User: How can a nanobody grip a helical surface that mixes acidic side chains with hydrophobic ones? The target is PTS lactose/cellobiose transporter subunit IIA from Faecalibacterium.

Target: MTEEQLQETITEIAFEIIANVGTARGMYIEAIQEAKAGNFDQAAQLLKDGKEAFVQGHHSHVDLLEWQGQGLTWKTNIYLMHAEDQLMAADAFETIATEFIEVHKELQELKAKL

Starting nanobody: QLQLVESGGGLVQAGGSMRLSCAASGTGDIKRMGWHRQAPGKQRELVARIYSGLPSYDDSVKGRFTISRDNTKNTVYLQMNSLKVEDTAVYYCAAQTSGGTRGSLSLFQYWGQGTQVTVSS

Predicted structure:
Amino acid sequence: MTEEQLQETITEIAFEIIANVGTARGMYIEAIQEAKAGNFDQAAQLLKDGKEAFVQGHHSHVDLLEWQGQGLTWKTNIYLMHAEDQLMAADAFETIATEFIEVHKELQELKAKL
Amino acid sequence: QLQLVESGGGLVQAGGSMRLSCAASGTGDIKRMGWHRQAPGKQRELVARIYSGLPSYDDSVKGRFTISRDNTKNTVYLQMNSLKVEDTAVYYCAAQTSGGTRGSLSLFQYWGQGTQVTVSS
Repeated sequence: MTEEQLQETITEIAFEIIANVGTARGMYIEAIQEAKAGNFDQAAQLLKDGKEAFVQGHHSHVDLLEWQGQGLTWKTNIYLMHAEDQLMAADAFETIATEFIEVHKELQELKAKL
Repeated sequence: QLQLVESGGGLVQAGGSMRLSCAASGTGDIKRMGWHRQAPGKQRELVARIYSGLPSYDDSVKGRFTISRDNTKNTVYLQMNSLKVEDTAVYYCAAQTSGGTRGSLSLFQYWGQGTQVTVSS
């Protein structure tokens, strides 16, 4: 494998991460919207589906870590940096969505007591 | 369309070695191939995968298992050394193509039927 082929492979992995964790982030945001609408079963399903997408992107990230640990090296580029920032963003939105779902559940319970 | 056929499974003594093969037939540019396993009562788990000749391994098999690919035959191999009873499982071959299923969240779109590996003490 040439250095150029390795660099192309790493960039393809970066796009794969972006795609999978972007899907996860979108599902977490949609889960918040469903909870706001009172659709808590759908919100829970979206969190689960979002986690499955996040795990796929995380597996691709682990590939990069493992290849680097095997002694492979490549030039950093903006796509690799963007893949990492999108992975962190999606992970944060899982927590945010989880908390907002709980807030909306409590709000609906309070409203029912009025 | 891609079909995957595993072979090479069977019974082996702990500490022994075994080589699994997976032949891919059909059309498609294969980007990634890999092996997963499912032990009785457990979820299917990743064992090893290879992307453009670059291998990646689960921690439980590092240093014992080696994945390799023969691109001329579209065949992936899993060399399993120093086998343990805990390695007993059905081993599944999997593949990802460049034109994979749109909207799928899975990295692997194609799966084999599996081959049994049994490690006896």

Expert: It must repay the cost of displacing water from charged groups while fitting the nonpolar parts. Every structure and effect here is computed by a predictive model, not measured. Numbering is sequential along each chain, not by an antibody scheme. Mutations are made on the incumbent, the best binder so far.

User: Does L54V bind more or less avidly than the start?

Expert: Far less avidly, by prediction. L54, in CDR2, rests against target M1 and W67, while the valine design has no reliable placement. The shorter, branched side chain may not reach them.

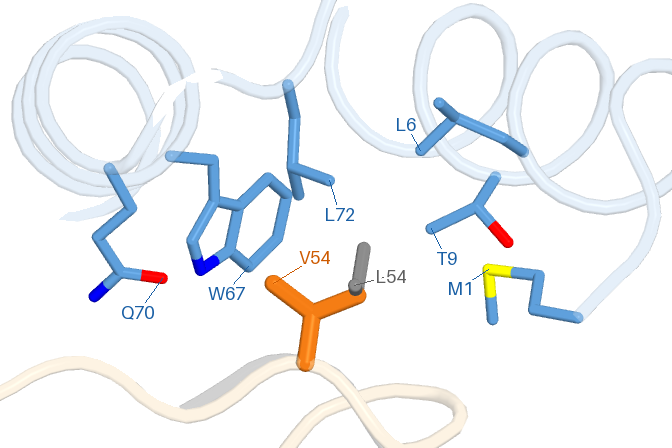
L54V overlaid on the earlier pose near target M1 and W67, with the old side chain gray, the new orange and target residues blue. Dashes in these pictures mark polar contacts in a single prediction; the description keeps to bonds found in a majority of the models.

User: Does S56D improve binding?

Expert: No, predicted binding is far worse. S56, in CDR2, hydrogen-bonds to target D63 and E66. With aspartate no convincing complex emerges, plausibly because the carboxylates repel.

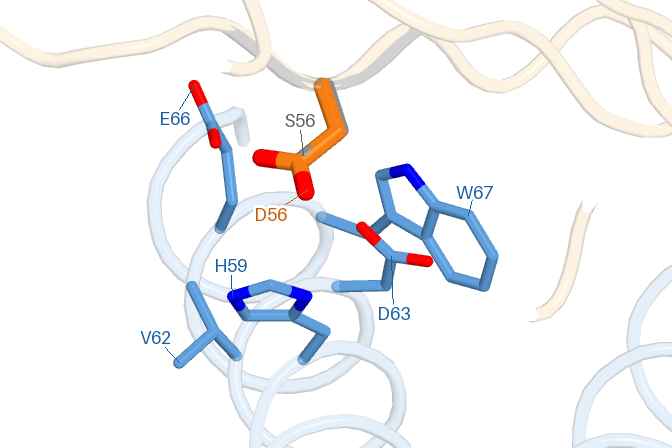
S56D overlaid on the earlier pose, beside target D63 and E66.

User: Does L54Y favor or disfavor binding?

Expert: It strongly disfavors modelled binding. Leucine's fit against target M1 and W67 gives way to an uncertain pose, perhaps because a rigid, polar-tipped ring suits that patch poorly.

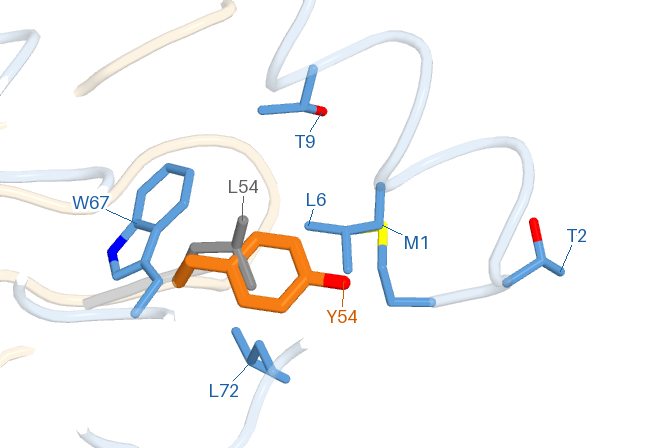
L54Y near target M1, W67 and L72.

User: If we make L107S, do we lose affinity?

Expert: No, predicted affinity is roughly kept, and the start remains the incumbent. L107, in CDR3, lies against target E16 and Q56. Serine makes no lasting contact, and CDR2 loses hydrogen bonds to target H59 and E66. The contacts don't explain why this costs so little.

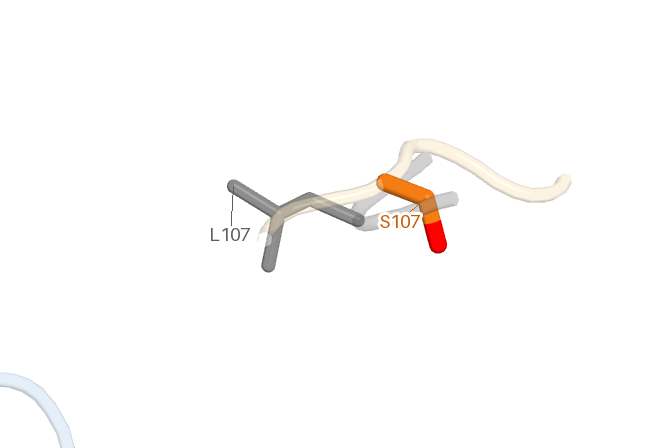
L107S, with the old binder overlaid on the new pose.

User: Does Q96S strengthen, weaken or preserve binding?

Expert: It preserves it, by this estimate, and is not adopted. This CDR3 residue loses its hydrogen bond to target E16, which seems dispensable. Among other changes, binder R49 trades a hydrogen bond to target H59 for one to S60.

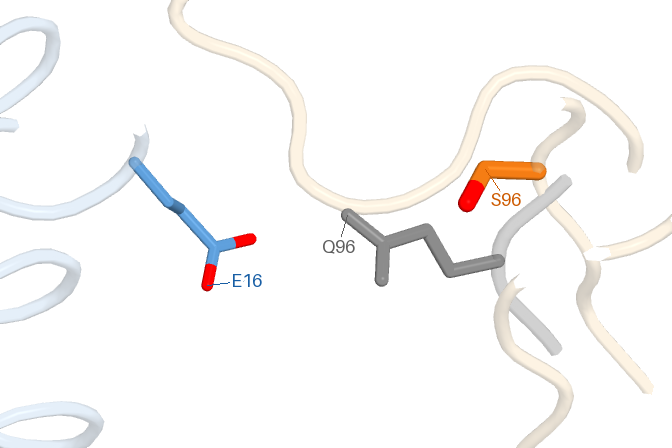
Q96S beside target E16.

User: Is R49H a stronger or weaker binder than the incumbent?

Expert: Stronger, as modelled, so it becomes the incumbent. In CDR2, R49 forms a salt bridge with target D63, leans on target H59 and bonds to its backbone. Histidine makes just a hydrogen bond to D63, so the contacts leave the gain unexplained.

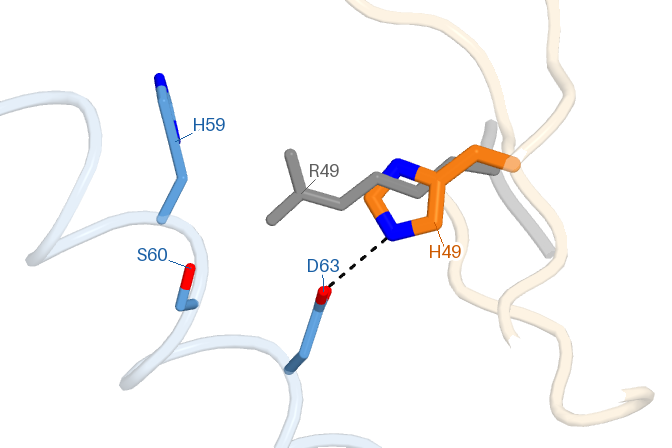
R49H near target H59, S60 and D63.

User: Does adding S56F make it bind more or less avidly?

Expert: Far less avidly, in the prediction. Serine's hydroxyl bonds to target D63, which phenylalanine cannot do, and the binder finds no dependable pose. The ring may lack room in this arrangement.

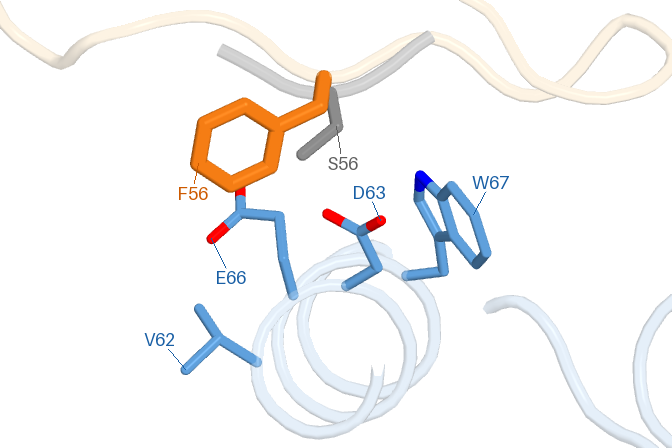
S56F near target D63, E66 and W67.

User: Does L54M make it bind better?

Expert: No, computed binding is much worse. Methionine keeps leucine's target partners M1, W67 and L72 and adds L6 and T9. Those contacts don't account for the drop, though immobilizing a more flexible chain could be costly.

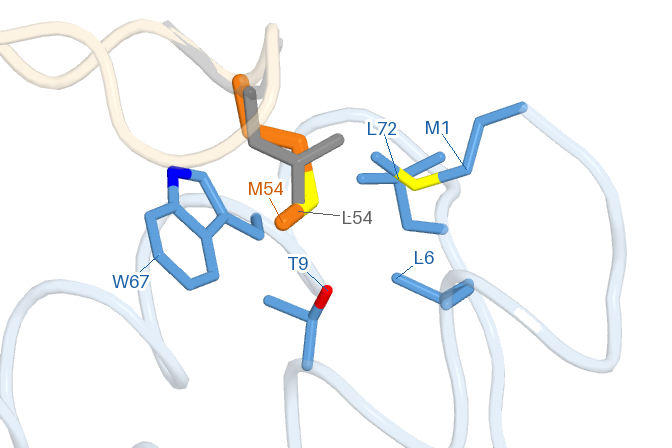
L54M among target M1, L6, T9, W67 and L72.

User: Does S56F+L107M favor or disfavor binding?

Expert: It heavily disfavors predicted binding. In the incumbent, S56 bonds to target D63 and L107 contacts target E16 and Q56; the double mutant cannot be placed reliably. S56F alone already does that, so methionine's effect is unknown.

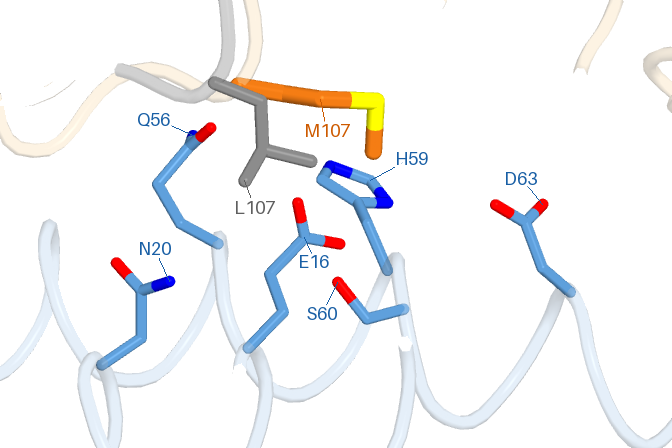
L107M overlaid on the earlier pose, near target E16 and Q56.

User: Do we lose affinity with S106D?

Expert: Yes, expected affinity falls sharply. Either side chain at this CDR3 position only grazes target Q56, so direct contacts offer no explanation. Extra negative charge facing an acidic target may be responsible.

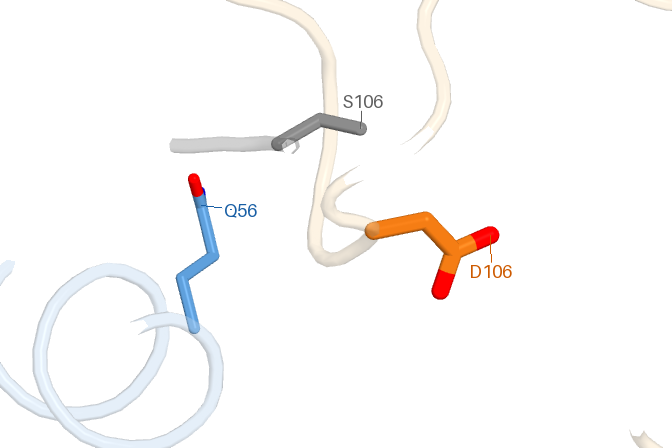
S106D beside target Q56.

User: What is your best estimate for H49R+Y51R?

Expert: It strengthens predicted binding and becomes the incumbent. The restored R49 replaces histidine's hydrogen bond with salt bridges to target D63 and E66. Nearby in CDR2, Y51 touches target T9, I13 and W67 and bonds to E12. R51 keeps I13 and W67, forms salt bridges with target E16 and D63, and bonds to S60. Arginine seems to suit this mixed surface, offering a hydrocarbon stem and a positive tip.

The pose shifts: binder K31 takes over from R32 at target E16, S56 leaves target D63, and P55 loses its backbone bond to target W67. This design differs from the start only by Y51R, which isolates that mutation's benefit.

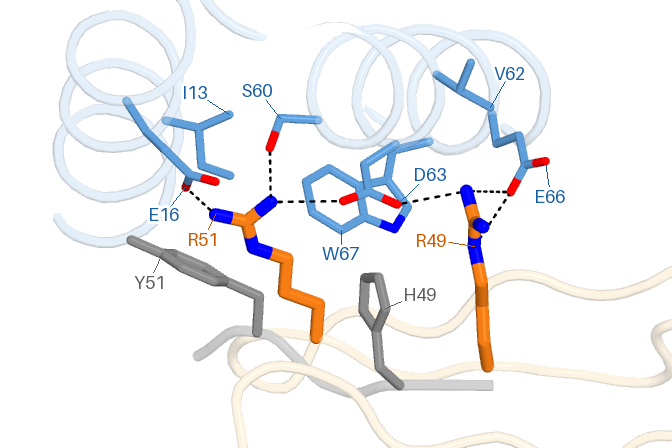
H49R+Y51R near target I13, E16, D63, E66 and W67.

User: On this incumbent, is S56F stronger or weaker?

Expert: Stronger, by prediction, and it is carried forward. Here serine hydrogen-bonds to target E66 and W67. Phenylalanine instead lies against target E66 and Q70, and binder P55 regains its backbone bond to W67. The shifted pose probably makes room for a ring that the earlier one cannot accommodate.

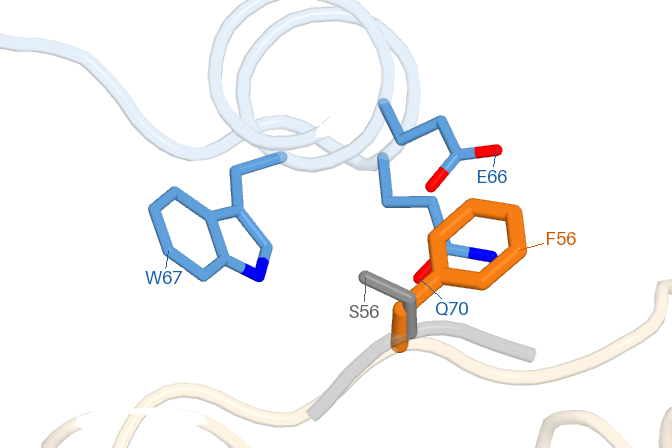
S56F beside target E66, W67 and Q70.

User: Does R51S+Y57S bind more or less avidly?

Expert: Far less avidly, as computed, with no trustworthy pose. Serine is too short to replace R51's packing and cannot form its salt bridges to target E16 and D63. Y57, in CDR2, bonds to target Q70 through its backbone, so R51S is the likelier cause, though this design doesn't separate them.

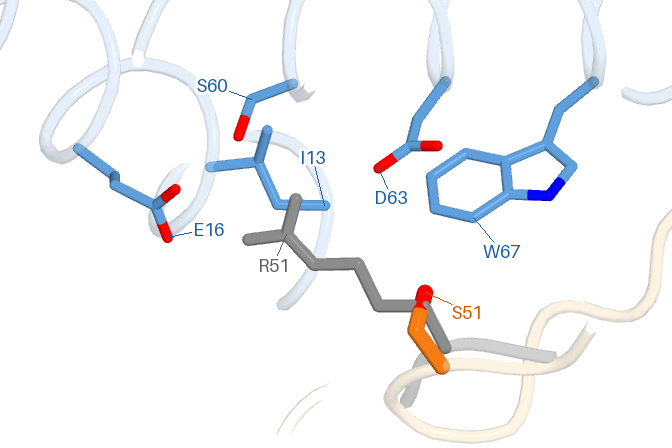
R51S overlaid on the earlier pose, near target E16, D63 and W67.

User: Does Y57E+Q96S improve binding?

Expert: No, modelled binding stays about the same, and the incumbent stands. E57 retains the backbone bond to target Q70, which needs no particular side chain, and binder D59 and K62 also gain bonds to Q70. Q96 only brushes target Q56 and H59, so serine presumably gives up little by losing touch.

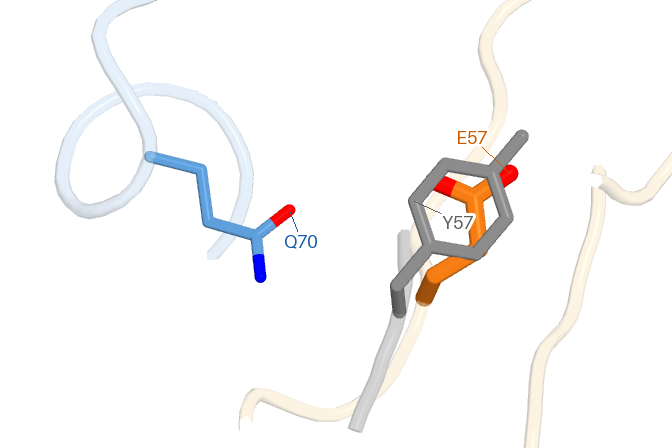
Y57E beside target Q70.

User: Does L54F favor or disfavor binding?

Expert: It disfavors it, in the model. Phenylalanine keeps target M1, L6, W67 and L72 and adds T9, but neighboring binder P55 loses its backbone bond to W67. The bulkier ring may nudge the loop aside.

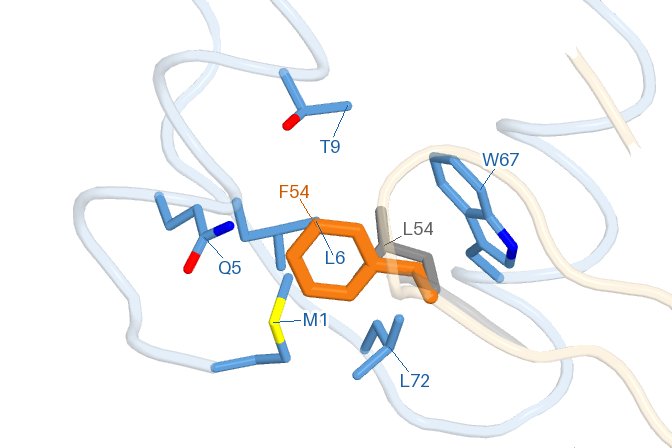
L54F among target M1, L6, T9, W67 and L72.

User: If we make R51H, do we lose affinity?

Expert: Yes, predicted affinity falls steeply. Histidine still touches target I13 and W67, but a hydrogen bond to D63 replaces the salt bridges to E16 and D63. Binder R32 takes over the bond to target S60 without rescuing the design. Arginine's reach and charge probably matter beyond packing alone.

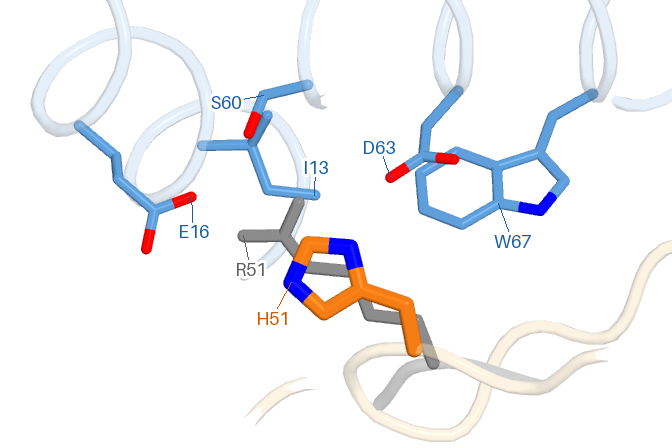
R51H near target I13, E16, S60, D63 and W67.

User: Which design is best overall, and what does this target want?

Expert: The start with Y51R+S56F, which is predicted to bind far better than the original, with a confidently modelled interface.

Final nanobody: QLQLVESGGGLVQAGGSMRLSCAASGTGDIKRMGWHRQAPGKQRELVARIRSGLPFYDDSVKGRFTISRDNTKNTVYLQMNSLKVEDTAVYYCAAQTSGGTRGSLSLFQYWGQGTQVTVSS

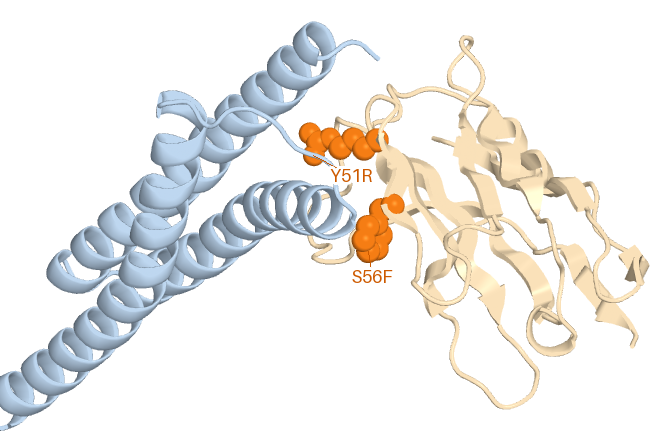
The final complex, with the target pale blue, the binder pale orange and the Y51R+S56F side chains as orange spheres.

The predictions favor an interface carried by CDR2, with positive side chains facing the target's acids. Binder R51 reaches target E16 and D63 while lying against I13 and W67. Around it, binder K31 pairs with target E16, R32 with D63, and R49 with D63 and E66, although histidine does better at 49 while Y51 is present.

At binder position 54 they favor leucine, over valine, methionine, phenylalanine and tyrosine, against target M1, L6, W67 and L72. At 56 they favor phenylalanine against target E66 and Q70, but only in the pose seen with R49 and R51 together. Binder positions 57, 96 and 107 appear more forgiving. They disfavor shortening R51, reshaping L54, and placing aspartate at binder position 56 or 106.